Mutating a minibinder against a DUF1579 domain protein

The target is a DUF1579 domain-containing protein from Actinomycetota.

Target sequence: MATEMTNPALAEVSFLVGDWEMTLARASFLPSKDDVVHGHVEFRPIEEGTLLAMRQGVEPPKPPAATWVIGRDESRDVYTVLYSDSRGVSRVYEMTLSNREWRIWRENLEFSQRFEATVSADHNEIMGRWEKCASDGAWEHDFNIAYTRESPNRAVR

Starting binder sequence: HFSSRSLSSLSSEEQLEILKSLYKILKARLKSGKATKEQLAILKEILEQLIAILLWLFQFGGASDYSDDNKEIQEQIQKLIKEVQEFLKEQ

Here is the predicted structure of the unmutated complex.
């Protein structure tokens, strides 16, 4: 069964479909700016192309294994992301992606998070960062993250 | 089961104590000489596992990240990572 994005409400995020190298850097909980963690993520259509799923698929995984399910109420301009990971974390985020600007956020009384990234013009590179905020604190840097599309043709030199 | 997968089934505190013990044993064996290739690989694996504990505890954390217990283990792991990195540079 061929699976492609079929939901017009998700047209602007359909370019995410595929496999990406992930680089996590400058994490606030790591001791050095030079500490970098590499990973792999994939985005795939699910439910006959009406939803977009992301899986962090590494062997062996070092970060928690994670899954996103992305959908949109067609009457709203904001996507919903259900996030889950192998620690049992489950969260609902809001998301926008337009004009190559990608934003994800979650506001919660005790712990808020936000992400912003820029997508390259050819849709093959994404550079972003996460920030976090405790209930009475200021927004703090969490980590930088980059996604680079994997392609068979990229190995040519 | 003494593989890296067996280690990951333990609590973060238990993992830290095992990694501390392995590092201390290896460092003591090396005090009179330079590390072999095999010993350097073990040191680098200890470093990877310490980083993995921090990722597990703190990537997309929460209010629990600010608890006194979590701050203490974070500081202990960060300190040990720095000690291992410095020791590796001397080899």
């Amino acid at each position: 069964m061929a699976t492609e994005m079929t939901n017009p409400a998700l047209a602007e995020v359909s370019f995410l479909v595929g496999d990406w190298e992930m680089t996590l850097a400058r994490a606030s909980f790591l001791p050095s700016k030079d500490d970098v963690v590499h990973g792999h993520v994939e985005f795939r259509p699910i439910e006959e192309g009406t939803l977009l799923a992301m899986r962090q698929g590494v062997e062996p995984p070092k970060p928690p294994a994670a899954t996103w399910v992305i959908g949109r109420d067609e009457s709203r301009d904001v996507y919903t992301v259900l996030y889950s990971d192998s620690r049992g974390v489950s969260r609902v985020y809001e998301m926008t992606l337009s004009n190559r600007e990608w934003r994800i956020w979650r506001e919660n009384l005790e712990f808020s998070q936000r992400f912003e990234a820029t997508v390259s013009a050819d849709h093959n590179e994404i550079m972003g960062r996460w920030e976090k905020c405790a209930s009475d604190g200021a927004w703090e840097h969490d980590f930088n993250i980059a996604y680079t599309r994997e392609s068979p043709n990229r190995a040519v030199r | 089961h003494f593989s890296s997968r067996s280690l990951s089934s333990l609590s973060s505190e238990e993992q830290l104590e095992i990694l501390k013990s392995l590092y201390k044993i290896l460092k003591a064996r090396l005090k009179s000489g330079k590390a072999t290739k095999e010993q350097l690989a073990i040191l680098k694996e200890i470093l990877e596992q310490l980083i993995a504990i921090l990722l597990w505890l703190f990537q997309f954390g929460g209010a629990s990240d600010y608890s006194d217990d979590n701050k203490e283990i974070q500081e202990q792991i960060q300190k040990l990572i720095k000690e291992v990195q410095e020791f590796l540079k001397e080899q």

Every structure and every effect on binding described here is predicted by computation, not measured.

The first mutant of the binder is Ser3Asp + Glu48Leu + Gly62Ala. Ser3 and Glu48 have no steady contact with the target, while Gly62, in the loop after helix 3, grazes target Arg91 and Phe111. The modelled interaction gets far weaker, and no reliable bound arrangement emerges. The loop may need glycine's flexibility, but the other mutations could also be responsible.

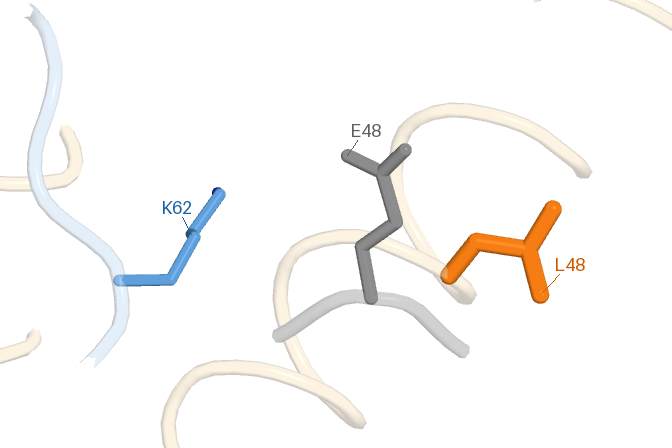
Glu48Leu overlaid on the earlier pose near target Lys62, with the old side chain gray, the new one orange and target residues blue. In every panel, a dashed line is a polar contact in that particular model; some don't hold up in repeat predictions, and the text doesn't count them.

In Ser4Tyr + Phe60Gly + Tyr66Phe, Ser4 starts clear of the target and Tyr66 rests on target Ala134. Phe60, in the same loop as Tyr66, packs against target Tyr83, Trp130 and Phe143, and its backbone hydrogen-bonds to target Arg91. The result is a much weaker modelled interaction with no dependable pose. Removing a ring from an aromatic cluster is the likeliest cause.

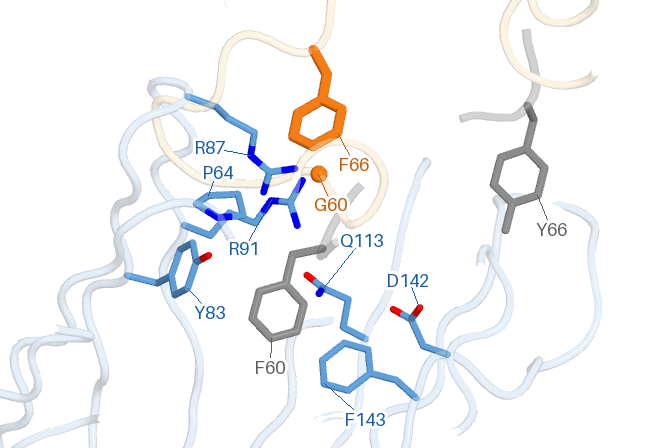
Phe60Gly and Tyr66Phe overlaid on the earlier pose, with target residues including Tyr83, Arg91 and Phe143.

Glu48Leu + Phe60Gly changes the same noncontacting glutamate of helix 3 and the same ring in the aromatic cluster. The modelled interaction weakens drastically, leaving the binder's position uncertain. Both mutants with Gly60 fare alike, which suggests that the ring is an anchor, although neither tests it alone.

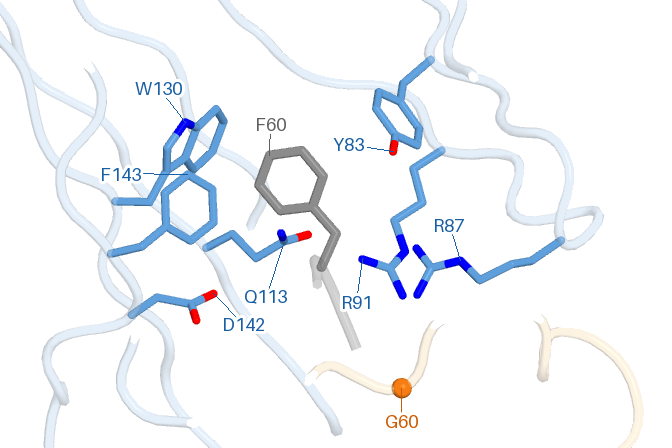
Phe60Gly overlaid on the earlier pose, with target residues including Tyr83, Trp130 and Phe143.

Next comes Leu54Ile + Gly62Lys. Leu54, on helix 3, lies against target Phe29 and Leu30, and Gly62 skims target Arg91 and Phe111. The modelled interaction becomes far weaker, with no trustworthy pose. Isoleucine branches close to the backbone and may fit poorly. As with alanine earlier, any side chain at 62 may also crowd the loop.

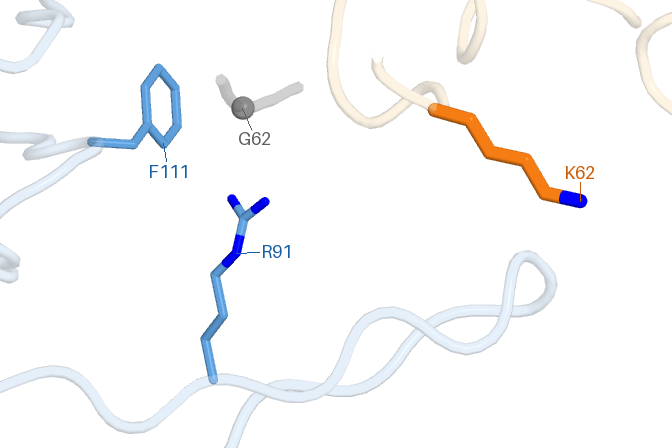
Gly62Lys overlaid on the earlier pose beside target Arg91 and Phe111.

Ile81Ala + Lys82Arg alters neighbours on helix 4 that both press on target Pro31. A large drop in the modelled interaction follows, and the complex cannot be placed reliably. Alanine probably covers too little of the proline ring, though arginine may contribute.

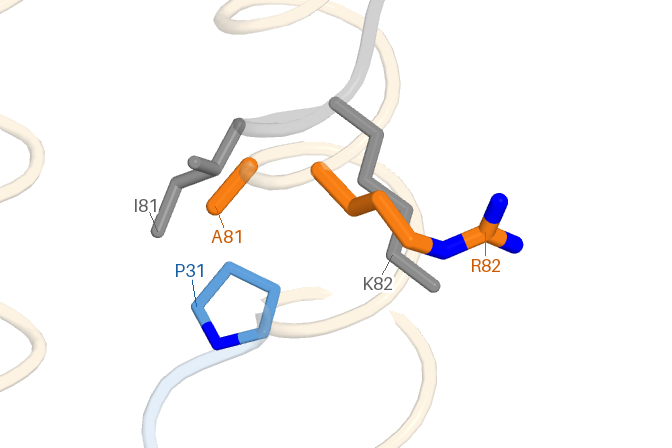
Ile81Ala and Lys82Arg overlaid on the earlier pose at target Pro31.

Trp56Gln + Ile81Phe also changes a partner of target Pro31. Trp56, on helix 3, packs against target Pro64, Ser86 and Arg87, with a backbone hydrogen bond to the arginine. The modelled interaction gets much weaker, and no convincing pose is found. Glutamine lacks tryptophan's broad flat face, and phenylalanine may be the wrong shape for position 81.

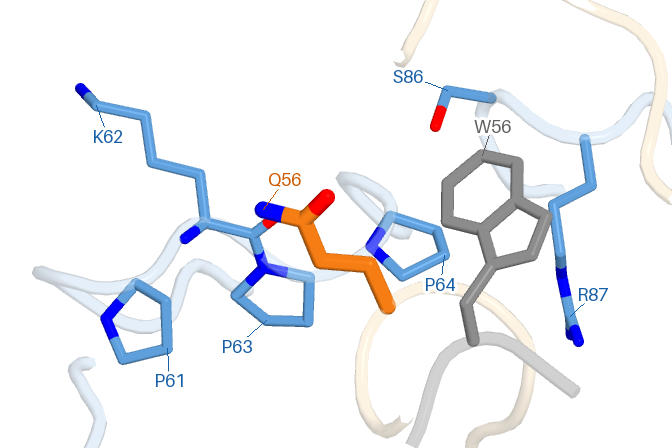
Trp56Gln with target residues including Pro64, Ser86 and Arg87.

In Leu55Glu + Gln78Trp, the original leucine sits among target Phe29, Val37 and Pro63. Gln78, on helix 4, hydrogen-bonds to the backbone of target Phe29 and touches target Pro31. The modelled interaction is far weaker and the pose unresolved. Placing a charge in a nonpolar patch is usually costly, and tryptophan is unlikely to reproduce glutamine's hydrogen bond.

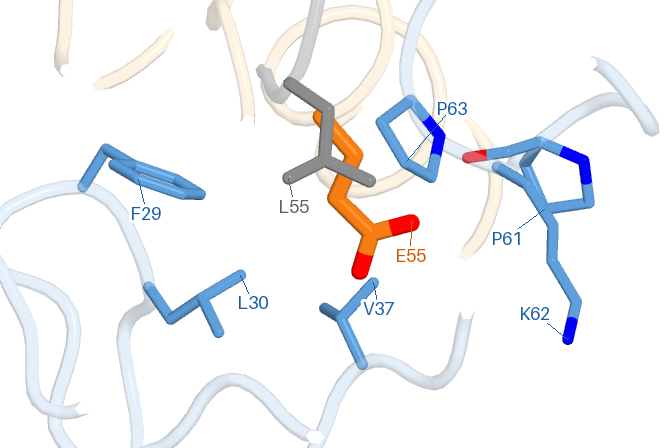
Leu55Glu with target residues including Phe29, Val37 and Pro63.

Ser4Tyr + Gln59Phe pairs a noncontacting position in helix 1 with one just after helix 3, where Gln59 touches target Leu24 and bonds through its backbone to target Arg87. The modelled interaction gets stronger, and this mutant replaces the start as the running best. Phe59 keeps those contacts and adds target Pro63, Pro64 and Phe143, while Tyr4 makes no lasting contact. The ring plausibly fills a nonpolar hollow, though the mutations are not tested separately.

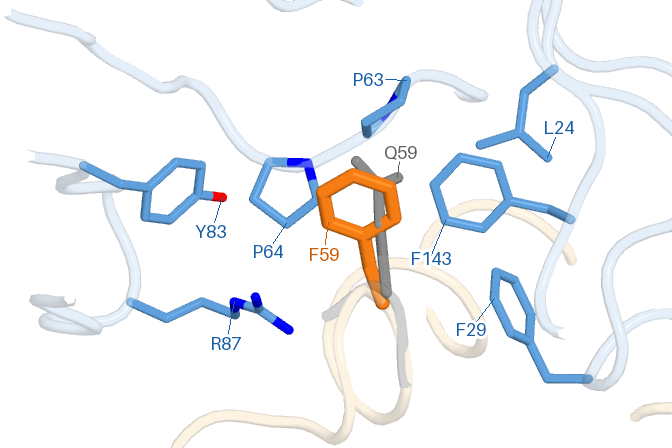
Gln59Phe with target residues including Leu24, Pro63, Pro64 and Phe143.

Glu48Arg + Phe58Ile is built on this new design, in which Glu48 touches target Pro61 and Phe58 packs on target Phe29. Here the modelled interaction weakens sharply. Arg48 reaches target Pro60 as well, and Ile58 still meets Phe29, but binder Leu54 loses target Leu30 and binder Gln78 loses target Pro31. Giving up ring-to-ring packing may loosen the hold on this target loop, or the charge reversal may matter.

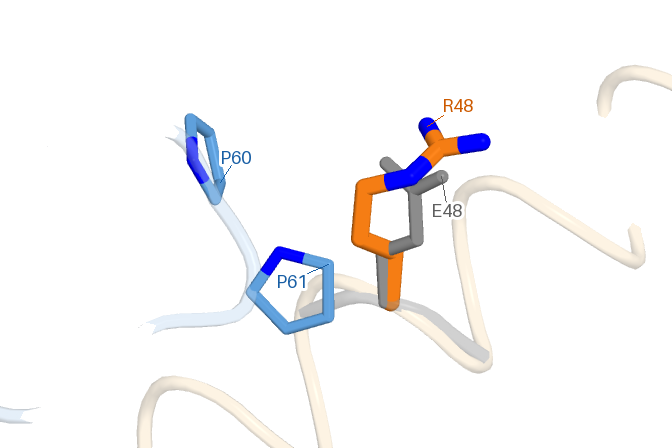
Glu48Arg beside target Pro60 and Pro61.

Glu48Trp + Leu54Trp + Trp56Leu reshapes helix 3 where it meets target Pro61, Phe29 and Leu30, and the Pro64, Ser86 and Arg87 patch. This gives a far weaker modelled interaction. Trp48 stays on Pro61, but Trp54 keeps only Phe29 and Leu56 only Arg87. Despite some new packing elsewhere, binder Leu55 and Phe58 lose contacts and Gln78 loses its hydrogen bond. The redistributed bulk seems to unseat the helix.

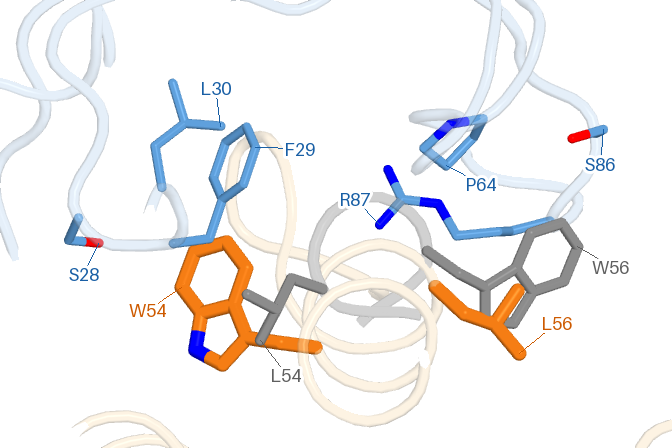
Leu54Trp and Trp56Leu with target residues including Phe29, Leu30, Pro64 and Arg87.

Leu19Ile + Lys20Gln + Leu47Asp changes positions in helices 2 and 3 that have no regular contact with the target. The modelled interaction strengthens, and all three mutations are carried into the running best. The new residues also stay off the target, yet binder Phe60 gains a backbone hydrogen bond to target Arg87, and Tyr66 gains packing on target Phe111. The effect is presumably indirect and cannot be assigned to one mutation.

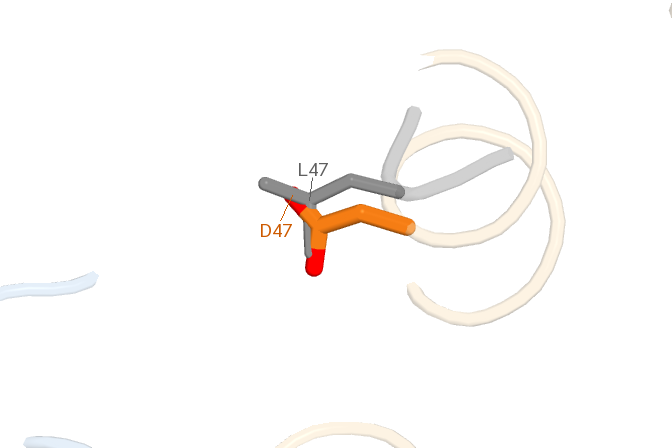
Leu47Asp, with no target residue near enough to draw.

Leu55Val + Tyr66Phe follows. Leu55 now touches target Phe29, Val37, Pro61, Lys62 and Pro63, while Tyr66 packs on target Phe111 and Ala134 and hydrogen-bonds to target Glu140. The modelled interaction gets much weaker. Val55 loses Pro61, and Phe66 has no stable contact at all. New contacts appear elsewhere, but the loop's backbone bonds from Phe60 to target Arg87 and from Gly61 to target Arg91 disappear. The tyrosine hydroxyl may help fasten the loop, though valine could share the blame.

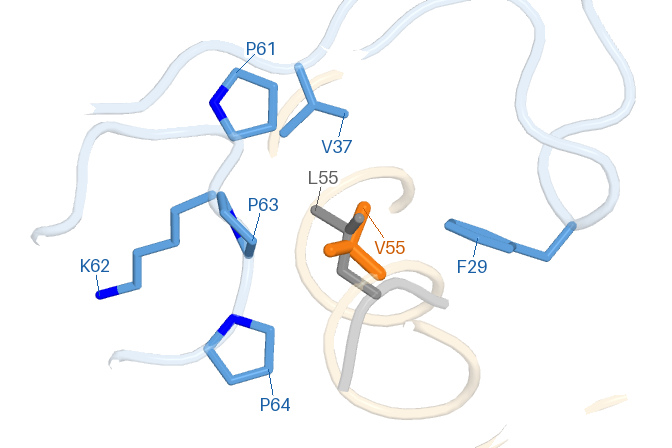
Leu55Val with target Phe29, Val37 and Pro61 through Pro64.

Ser64Glu + Lys79Glu affects a loop position and a helix 4 position, both free of steady target contact. The modelled interaction is essentially unchanged, and the running best stays. Neither glutamate engages the target, so the added negative charge probably faces solvent.

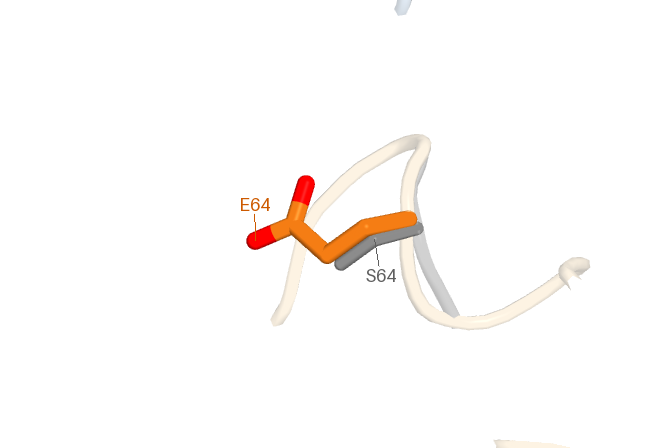
Ser64Glu, with no target residue close enough to show.

Leu55Val + Ser64Glu + Asp65His combines the leucine in the nonpolar patch with loop residues that do not touch the target. The modelled interaction comes out weaker. Val55 holds only target Phe29 and Pro63, and binder Phe60 loses its bond to target Arg87 and its packing on target Tyr93. Since Glu64 appeared tolerated before, suspicion falls on the shorter valine or on the histidine.

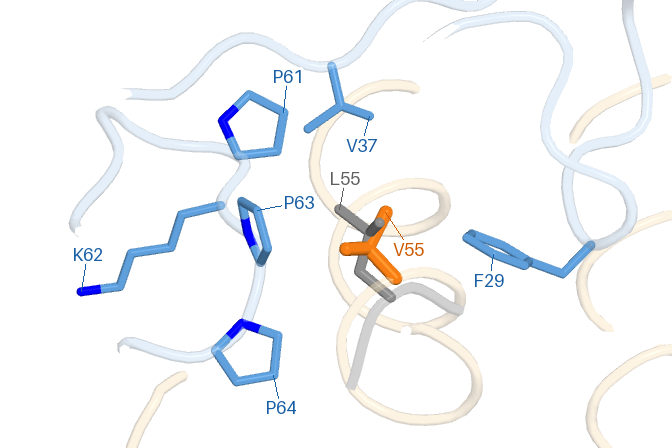
Leu55Val, with target Phe29, Val37 and Pro61 through Pro64 drawn around it.

Ser12Ala + Tyr23Ser lies in helix 2, where neither residue has a steady target partner. The modelled interaction weakens. The replacements make no contact either, so the interface offers no explanation. Tyr23 may help support the binder's own fold.

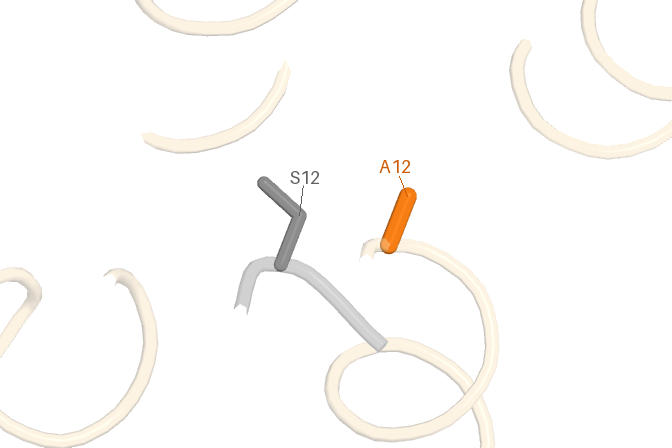
Ser12Ala, with no target residue within drawing range.

Arg29Phe + Ala52Ser changes binder residues in helices 2 and 3, neither in steady contact with the target. The modelled interaction becomes far weaker. The new phenylalanine stays clear, while Ser52 brushes target Pro60, Pro61 and Lys62. Binder Trp56 loses target Pro64, and Phe60 loses target Tyr93 and its bond to target Arg87. A hydroxyl beside the prolines may nudge helix 3, although an effect of Arg29Phe on the fold is also possible.

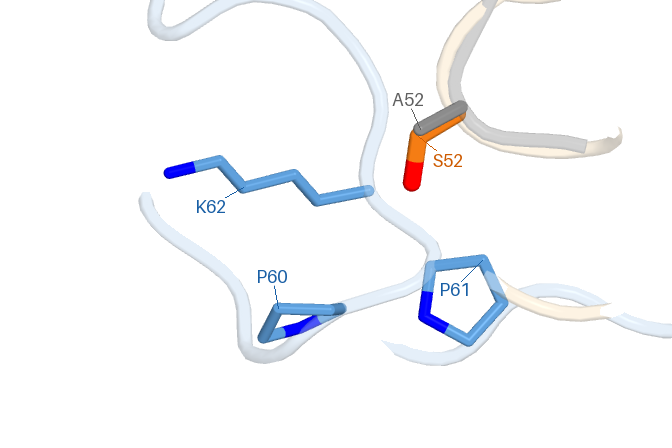
Ala52Ser beside target Pro60, Pro61 and Lys62.

Leu16Lys + Leu55Val replaces a noncontacting leucine in helix 2 and the leucine that spans target Phe29, Val37 and Pro61 through Pro63. The modelled interaction gets much weaker. Lys16 stays off the target, and Val55 retains only Phe29 and Pro63. Binder Phe60 again loses target Tyr93 and the Arg87 bond, and Ala63 loses target Glu110. Every Val55 mutant is predicted to be weaker, suggesting that valine is too short, while lysine may additionally disturb the binder's core.

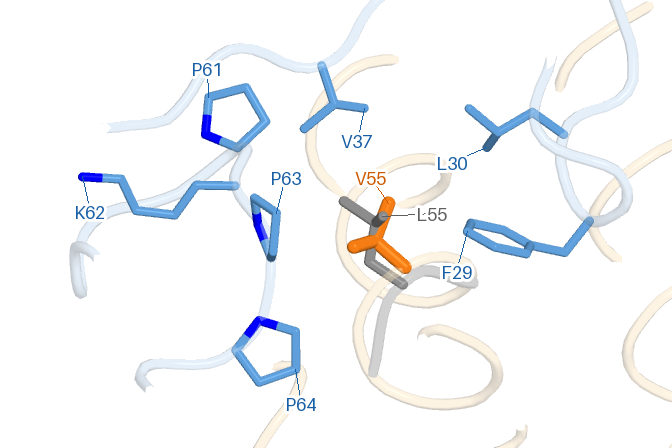
Leu55Val with target residues including Phe29, Leu30, Val37 and Pro63.

The best design overall carries Ser4Tyr + Leu19Ile + Lys20Gln + Leu47Asp + Gln59Phe. Its modelled interaction is far stronger than that of the start, and its interface is confidently predicted.

Final binder sequence: HFSYRSLSSLSSEEQLEIIQSLYKILKARLKSGKATKEQLAILKEIDEQLIAILLWLFFFGGASDYSDDNKEIQEQIQKLIKEVQEFLKEQ

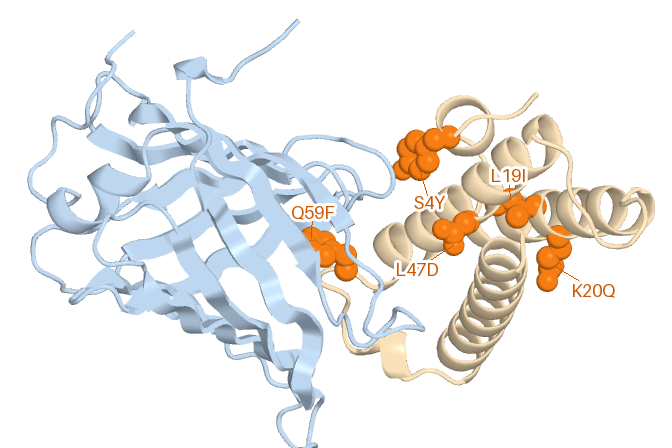
The final complex, with the target pale blue, the binder pale orange and side chains that differ from the start as orange spheres.

For this target, the predictions favor aromatic side chains in the binder loop after helix 3. Phe59 lies among target Leu24, Pro63, Pro64 and Phe143, and Phe60 among target Tyr83, Tyr93, Trp130 and Phe143. The loop's backbone hydrogen-bonds to target Arg87 and Arg91, and Tyr66 offers a hydroxyl to target Glu140. On helix 3, they favor Leu54, Leu55 and Phe58 around target Phe29, and a broad Trp56 against target Pro64 and Arg87. On helix 4, Ile81 and Lys82 cover target Pro31, while Gln78 and Gln85 supply hydrogen bonds to the backbone of target Phe29 and to target Asp35.

The predictions argue against shortening or charging position 55, removing the rings at 56, 58 or 60, and adding side-chain bulk at 52 or 62, with the caution that each was tried only alongside other mutations. Positions away from the interface also deserve care, since changing them can move the modelled interaction in either direction.